Q: The target is large ribosomal subunit protein uL14 from Aquifex aeolicus: MIQRQTYLNVADNSGAKKVQVIGIPYAPRKYATLGDVVTVTVKEALPQGNAKKGKIYRAIIVRTAKEVRRPDGSYIKFDDNACVLLNQYGEPLGTRVLGPIAREVRNKGFTKIASLAPEVV

The starting antibody Fv, numbered sequentially along each chain, is: VH: EVQLVQSGAEVKKPGSSVKVSCKASGGNFRDDRISWVRQAPGQGLEWMGGITIIYGTTNYAQKFQGRVTITADESTSTAYMELSSLRSEDTAVYYCARGSLKHPYYIDSWGQGTLVTVSS VL: NFMLTQPHSVSESPGKTVTISCTRSSGSIDAHDVYWYQQRPGSAPTTVIYRDDQRPSGVPDRFSGSIDSSSNSASLTISGLKTEDEADYYCQSDDYKALSDVFGGGTKLTVL

Predicted complex (target, then binder):
């Protein structure tokens, strides 16, 4: 379950390594899932990357460790909880997406992020 | 570094359109985001919109939605801003500005500005 | 959408320190980057601060930026003020919902 205070790995080359969820701005719900946008703070980052430690970003959830049920009755889960950071225009902050991402990301309209991933599952 | 050269000043009648060009040199255009900012005489800066070249995505200020179109031609390293249905309050200097996506983003280059005068 | 409010004008003597404020009307300023631009008369703007507190190459270290979360504001501080610093200064930030940028109204700095 991804909720406030959950730590996420960063699945991009923005320079951020680890972030923490501080808000889920579009939902009355307490939890975020695949393809949701959340507000995060950067907890670990490379010194010279695009992402700044301690700074707040929006991020899209691209992998979850907990199973997510799909409309066709199938399930998807990943080995970790991961996100991609967004710039002010809703575009990837980095230029590459690292590892597989959930199809829900593309289905919810984030086609640019899906195009940067090596695999969309 | 990157240099932006804009097309020349234009005088237009109300109801017409203007298309301002912005040619980039000295960098890698595909890595750029080009923004368009205008300034009416004696007034402040006003953001109109921008284009991220590698993605081809555009964003427009709500005030100009439906009247502004921003495009780019990678083969000529040129961005364009077209403003339609011109009114007298559109008289302004129009700037293009750019930053690279290869580094933490900021505008590091501005064009010289293009004066567009709208009068009958 | 939101507004960025700046004082209309500020003035200070050479060698002194001036601070120009930029207050965001809605949404947390911490969730956004703040940029500062200098515009001398007859010239295009130039960036003096990006991402709240970073200086582009060539900008003197007497220019600094900061964020005050409690007042939802950003500040541009110029120490060791020089007559060449007389210009208009604009802040800029974004609106994630509208996917757009907004400039502040601008502040005229006079160096007396």
């Amino acid at each position: 379950m991804i909720q406030r205070q959950t730590y996420l790995n960063v699945a991009d080359n923005s320079g951020a390594k680890k972030v923490q969820v501080i808000g889920i701005p579009y939902a009355p719900r307490k939890y975020a899932t695949l393809g949701d946008v959340v507000t995060v703070t950067v907890k670990e980052a490379l010194p010279q990357g695009n992402a700044k430690k301690g700074k707040i970003y929006r991020a899209i959830i691209v992998r979850t460790a907990k199973e997510v049920r799909r409309p066709d009755g199938s399930y998807i889960k990943f080995d970790d909880n991961a996100c991609v950071l967004l710039n002010q225009y809703g575009e990837p902050l980095g230029t590459r997406v690292l590892g597989p991402i959930a199809r829900e990301v593309r289905n919810k309209g984030f086609t640019k992020i899906a195009s940067l991933a090596p695999e969309v599952v | 570094e990157v240099q932006l050269v804009q097309s020349g000043a234009e005088v237009k009648k109300p109801g017409s359109s203007v298309k301002v060009s912005c040619k980039a040199s000295g960098g890698n255009f595909r890595d750029d985001r080009i923004s368009w900012v205008r300034q009416a005489p004696g007034q402040g800066l006003e953001w109109m919109g921008g284009i991220t070249i590698i993605y081809g995505t555009t964003n427009y200020a709500q005030k100009f939605q439906g009247r502004v179109t921003i495009t780019a031609d990678e083969s000529t390293s040129t961005a364009y801003m077209e403003l339609s249905s011109l009114r007298s309050e559109d008289t302004a200097v129009y700037y293009c500005a750019r930053g690279s996506l290869k580094h933490p983003y900021y505008i590091d280059s501005w064009g010289q500005g293009t004066l567009v005068t709208v009068s009958s | 959408n939101f507004m960025l409010t700046q004082p209309h004008s500020v003035s200070e003597s050479p060698g002194k320190t001036v601070t120009i404020s930029c207050t965001r009307s809605s949404g947390s300023i911490d969730a956004h980057d703040v940029y500062w631009y200098q515009q001398r008369p007859g010239s295009a703007p130039t960036t003096v601060i990006y991402r709240d507190d970073q200086r582009p190459s060539g900008v003197p270290d007497r220019f600094s930026g900061s964020i005050d979360s409690s007042s939802n504001s950003a500040s541009l501080t110029i120490s060791g003020l020089k007559t060449e610093d007389e210009a208009d200064y604009y802040c800029q930030s974004d609106d994630y919902k509208a996917l757009s940028d907004v400039f502040g109204g601008g502040t005229k700095l006079t160096v007396l």

A: All structures and outcomes here are computed predictions, not experimental measurements.

Q: What happens with heavy-chain Thr52 to Tyr plus light-chain Asp94 to Gln?

A: Thr52 hydrogen-bonds to target Glu91, and Asp94 rests against target Gln88. The pair gives a predicted loss against the start, with no reliable pose. Tyrosine may be too bulky to keep threonine's bond, but the two effects cannot be separated.

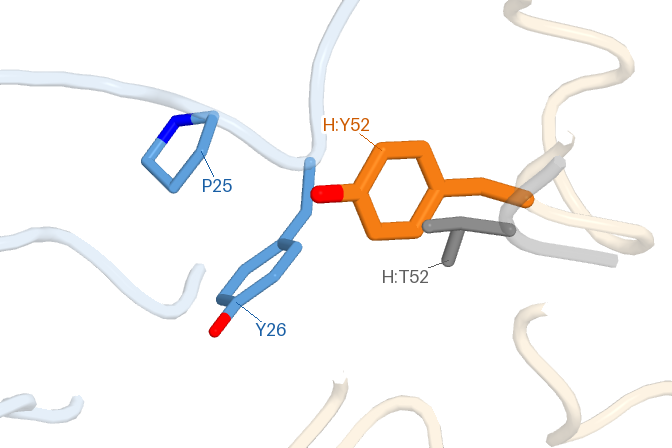
Heavy-chain Thr52 to Tyr, old binder overlaid on the new pose, with the old side chain gray, the new orange, and target Pro25 and Tyr26 blue. Here and below, any dashes link polar atoms that lie close in one sampled model; the text follows the consensus of the predictions, so the two can differ.

Q: And light-chain Arg51 to Ser?

A: This CDR-L2 arginine hydrogen-bonds to the backbone of target Asn50. Replacing it brings a predicted loss. The pose is uncertain, but serine is probably too short to reach that backbone.

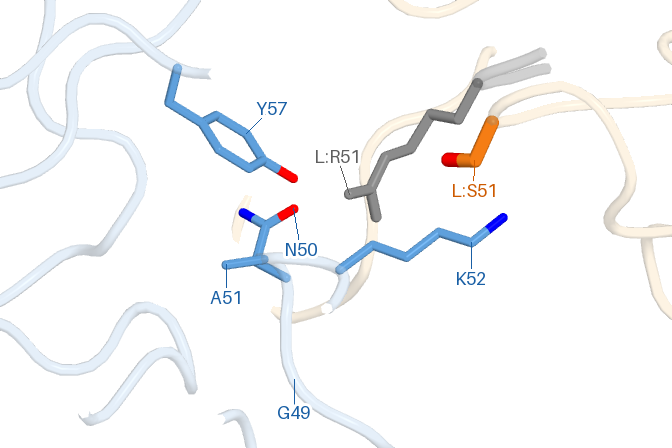
Light-chain Arg51 to Ser near target Gly49, Asn50 and Lys52.

Q: What about heavy-chain Asn59 to Ile?

A: Asn59, in CDR-H2, lies against target Tyr89. The prediction is essentially unchanged, so the start remains the running best. Isoleucine also meets Tyr89, which may explain the tolerance, though several light-chain contacts shift.

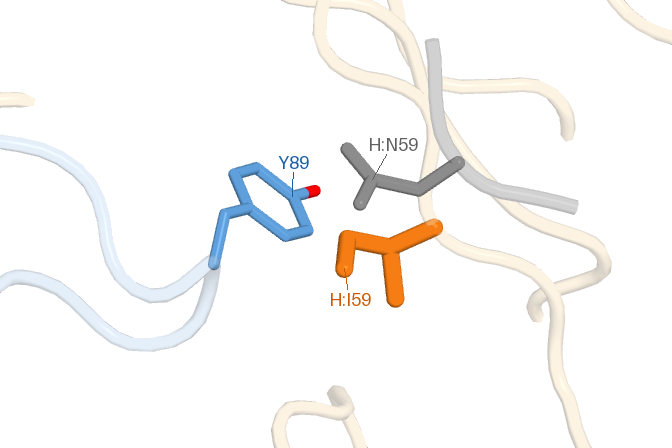
Heavy-chain Asn59 to Ile beside target Tyr89.

Q: How do light-chain Tyr96 to Ile and Lys97 to Ser fare together?

A: In CDR-L3, Tyr96 only grazes target Ile56, Tyr57, Arg58 and Gln88, while Lys97 has no lasting contact. A large predicted gain makes this variant the running best. Ile96 nestles against target Ile56, Tyr57 and Arg58, and Ser97 brushes Arg58. Light-chain Ala31 adds a backbone-to-backbone hydrogen bond with target Ile56, although light-chain Asp53 loses its salt bridge to target Lys52. A compact hydrophobic side chain may fit this strand better, and removing lysine may ease repulsion near Arg58. Neither substitution can be credited alone.

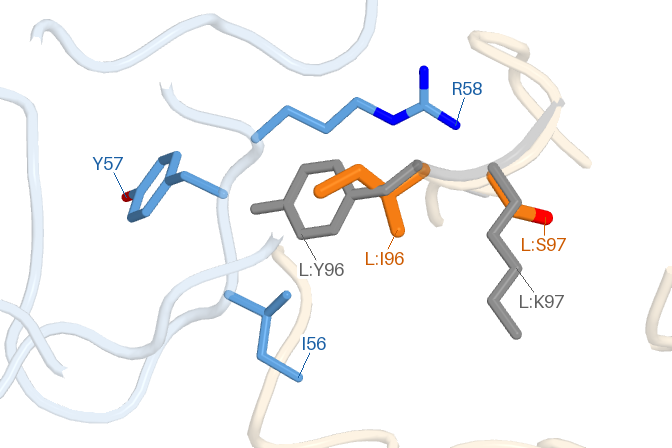
Light-chain Tyr96 to Ile and Lys97 to Ser by target Ile56, Tyr57 and Arg58, old binder overlaid on the new pose.

Q: On that background, what does heavy-chain Asn59 to Val do?

A: Here Asn59 both touches target Tyr89 and hydrogen-bonds to its backbone. The result is a predicted loss. Valine keeps the touch, but its side chain cannot form the bond. Nor could the tolerated isoleucine, so valine's smaller size or the changed background may matter.

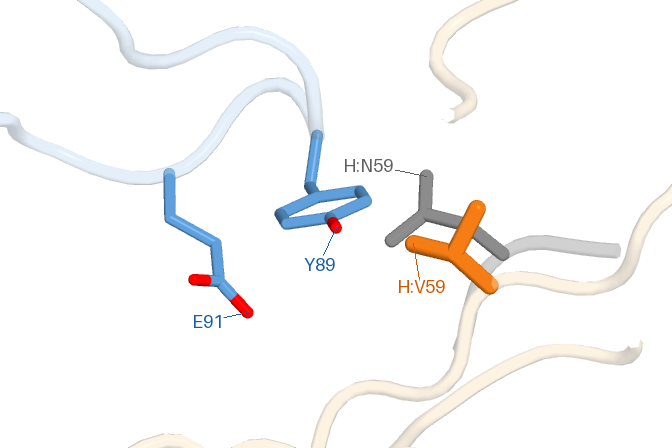
Heavy-chain Asn59 to Val near target Tyr89 and Glu91.

Q: And light-chain Ile96 to Glu?

A: Ile96 sits against target Ile56, Tyr57 and Arg58. The predicted loss is large, and no dependable pose emerges. Despite the nearby arginine, this spot seems to favor nonpolar packing, perhaps because partly burying a charge is costly.

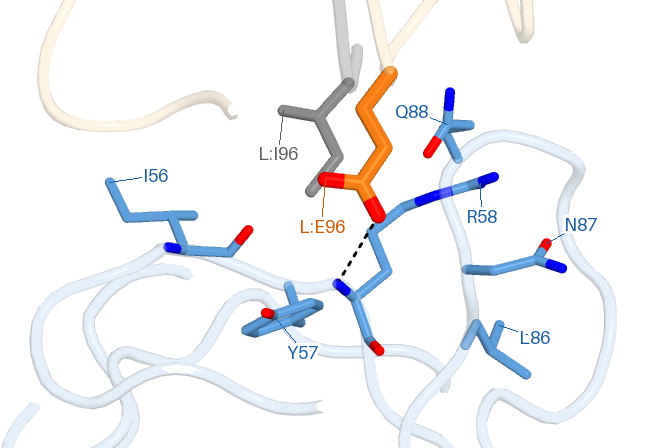
Light-chain Ile96 to Glu among target Ile56, Tyr57, Arg58 and Gln88.

Q: What about heavy-chain Thr57 to Glu with light-chain Ala31 to Val?

A: Thr57 hydrogen-bonds to target Glu91, while Ala31 touches target Ile56 and pairs with its backbone. This variant shows a predicted loss. The antibody sits differently, with Glu57 skimming target Arg29 and Val31 against target Ile22. Repulsion from Glu91 or crowding at Ile56 could be responsible.

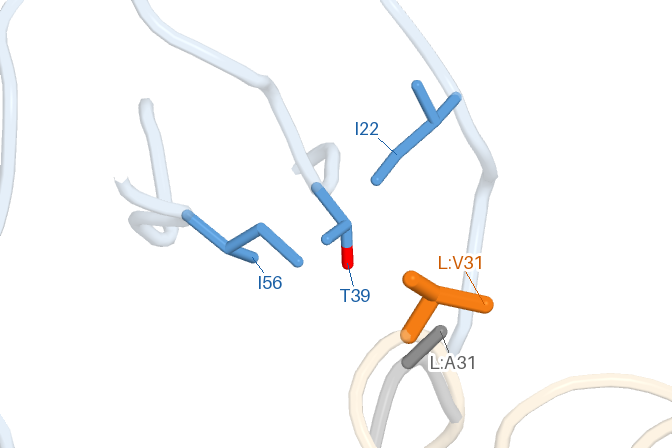
Light-chain Ala31 to Val with target Ile22, Thr39 and Ile56, old binder overlaid on the new pose.

Q: What comes of heavy-chain Pro104 to Asn?

A: This CDR-H3 proline makes only glancing contact with target Asn50. There is a slight predicted gain, and the variant becomes the running best. Asn104 lightly touches target Asn50, Asn87 and Leu93. Heavy-chain Leu101 now meets target Thr95, and light-chain Arg51 leans on target Asn50. Removing proline's constraint may help the loop settle.

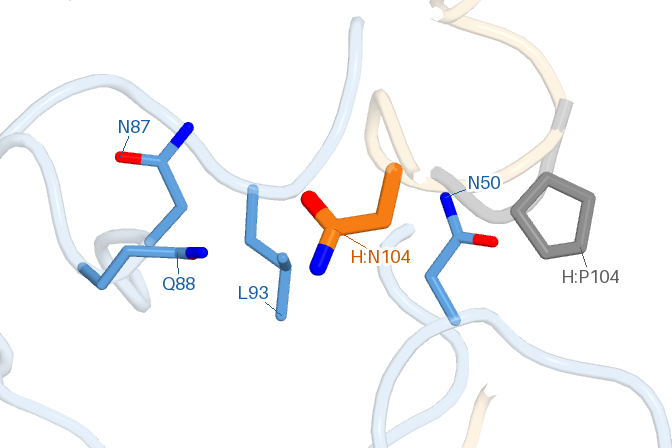
Heavy-chain Pro104 to Asn near target Asn50, Asn87 and Leu93.

Q: And heavy-chain Tyr55 to Phe?

A: Tyr55, in CDR-H2, lies across target Glu91, Pro92 and Lys112. Neither gain nor loss is predicted, so tyrosine stays. Phenylalanine covers the same residues, suggesting that the hydroxyl adds little.

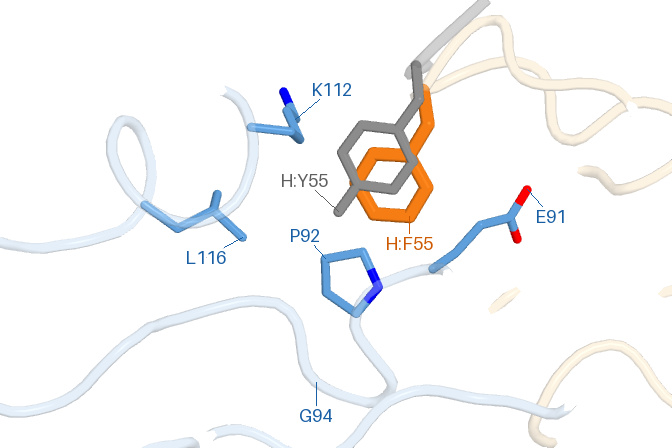
Heavy-chain Tyr55 to Phe beside target Glu91, Pro92 and Lys112.

Q: What happens with heavy-chain Lys102 to Glu plus Asn104 to Leu?

A: Both original residues brush target Asn50, and Asn104 also skims target Asn87 and Leu93. Together the substitutions cause a large predicted loss. Leu104 presses against Asn50, while Glu102 finds no stable partner. Light-chain Asp30 and Ala31 lose their backbone hydrogen bonds to target Lys55 and Ile56, and heavy-chain Asn59 no longer packs against target Tyr89. The new charge or the hydrophobic bulk may disturb how both chains sit.

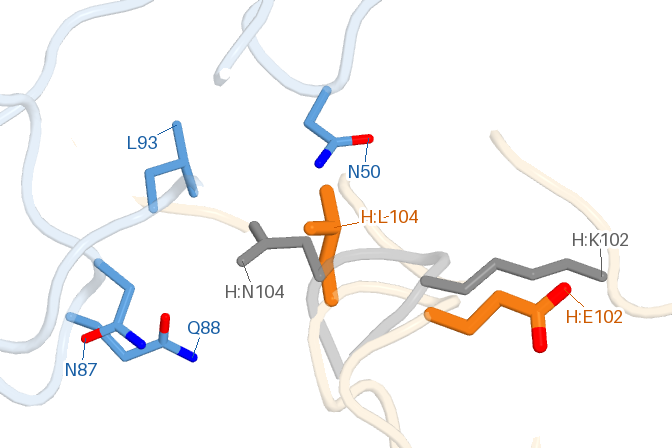
Heavy-chain Lys102 to Glu and Asn104 to Leu with target Asn50, Asn87 and Leu93.

Q: How about heavy-chain Asn104 to Ser?

A: Asn104 has those light contacts with target Asn50, Asn87 and Leu93. The prediction holds level, and asparagine is kept. Serine hydrogen-bonds to Asn50, but heavy-chain Leu101 loses its packing against target Thr95, possibly offsetting that. Either small polar residue appears acceptable.

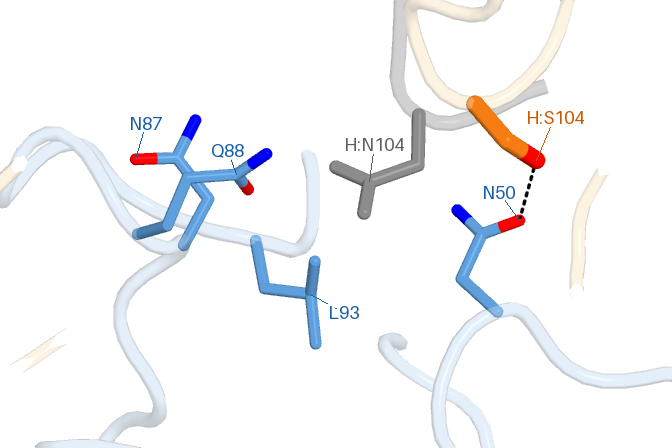
Heavy-chain Asn104 to Ser near target Asn50, Asn87 and Leu93.

Q: And heavy-chain Lys102 to Gln?

A: Lys102 scarcely reaches target Asn50. With no appreciable predicted change, lysine stays. Glutamine makes no persistent contact. Light-chain Arg51 loses its hold on Asn50, while light-chain Asp53 regains its salt bridge to target Lys52. The positive charge at 102 seems dispensable, so its removal alone probably does not explain the paired variant's loss.

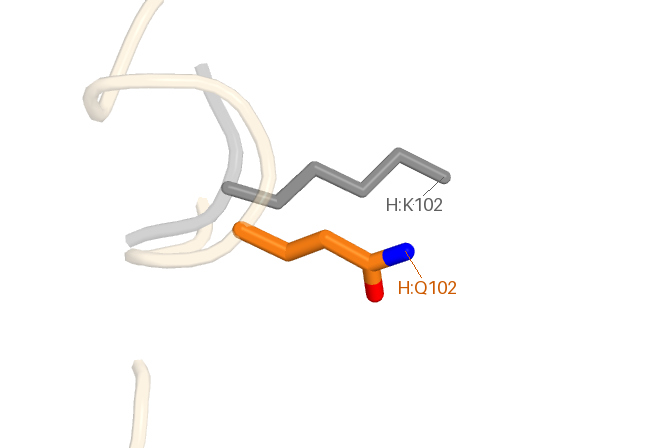
Heavy-chain Lys102 to Gln, with no target residue close enough to draw.

Q: What does light-chain Asp94 to His do?

A: Asp94, in CDR-L3, rests against target Gln88. The substitution yields a predicted gain and joins the running best. Histidine keeps that contact, and light-chain His32 now meets target Ile56, while light-chain Arg51 loses a hydrogen bond to the backbone of target Gly49. A largely neutral ring may suit Gln88 better than a carboxylate, though the contacts do not clearly explain the gain.

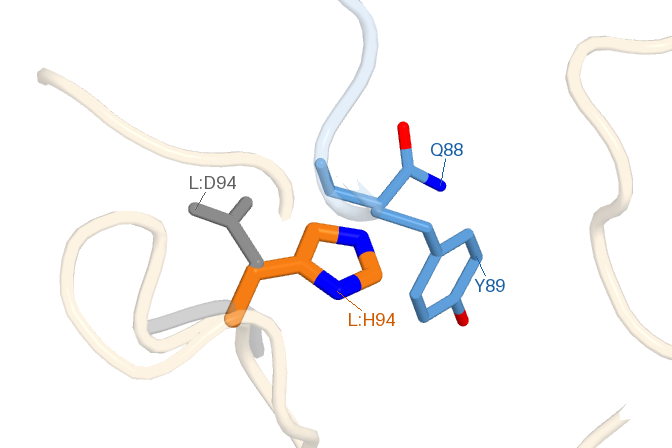
Light-chain Asp94 to His beside target Gln88 and Tyr89.

Q: And heavy-chain Tyr105 to His?

A: Tyr105, in CDR-H3, grazes target Asn87 and Glu91. The variant is predicted to perform about equally and is not carried forward. Histidine is similarly peripheral. New contacts elsewhere, including a salt bridge from heavy-chain Arg33 to target Glu91, bring no evident benefit.

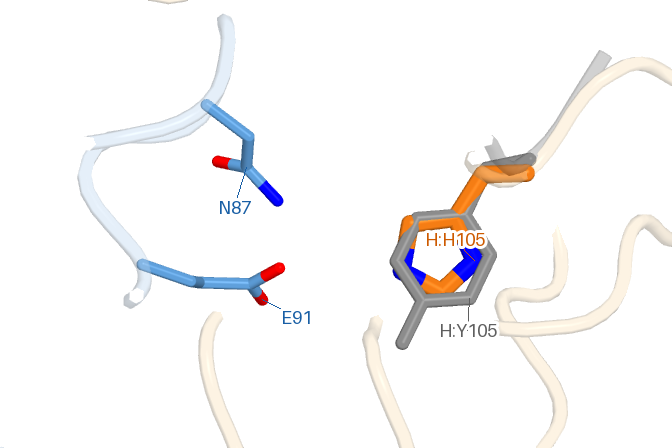
Heavy-chain Tyr105 to His near target Asn87 and Glu91.

Q: Which design is best overall?

A: It combines light-chain Asp94 to His, Tyr96 to Ile and Lys97 to Ser with heavy-chain Pro104 to Asn, giving a large predicted gain over the start and a confidently modelled interface. Its sequence is: VH: EVQLVQSGAEVKKPGSSVKVSCKASGGNFRDDRISWVRQAPGQGLEWMGGITIIYGTTNYAQKFQGRVTITADESTSTAYMELSSLRSEDTAVYYCARGSLKHNYYIDSWGQGTLVTVSS VL: NFMLTQPHSVSESPGKTVTISCTRSSGSIDAHDVYWYQQRPGSAPTTVIYRDDQRPSGVPDRFSGSIDSSSNSASLTISGLKTEDEADYYCQSHDISALSDVFGGGTKLTVL

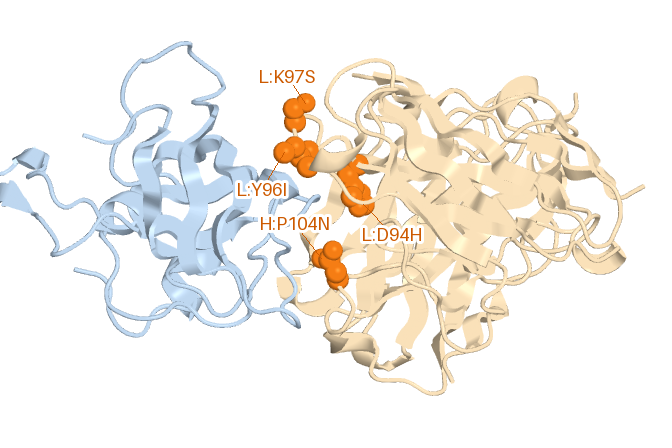
The final complex, target pale blue and binder pale orange, with side chains that differ from the start as orange spheres.

Q: What does this target want from a binder?

A: The predictions favor covering two patches. At the target loop from Gln88 to Pro92, heavy-chain Arg33 and Asn59 and light-chain Leu99 and Asp101 surround Tyr89. The small hydroxyl-bearing heavy-chain Thr52 and Thr57 hydrogen-bond to Glu91, an aromatic ring at heavy-chain 55 covers Pro92, and histidine is preferred to aspartate at light-chain 94, beside Gln88.

Along the target stretch from Asn50 to Arg58, light-chain Asp33 and Asp52 supply negative charge for Lys55, small light-chain Ala31 pairs with Ile56, and long light-chain Arg51 reaches the Asn50 backbone. Between the patches, the predictions favor hydrophobic isoleucine at light-chain 96 together with serine at 97, although that isoleucine's partner in the final model is target Gln88. A small polar residue is slightly favored at heavy-chain 104.

They disfavor glutamate at light-chain 96, serine at light-chain 51 and valine at heavy-chain 59. Added bulk or negative charge facing target Glu91, valine at light-chain 31, and heavy-chain Glu102 with Leu104 also look risky, though that evidence comes only from paired substitutions.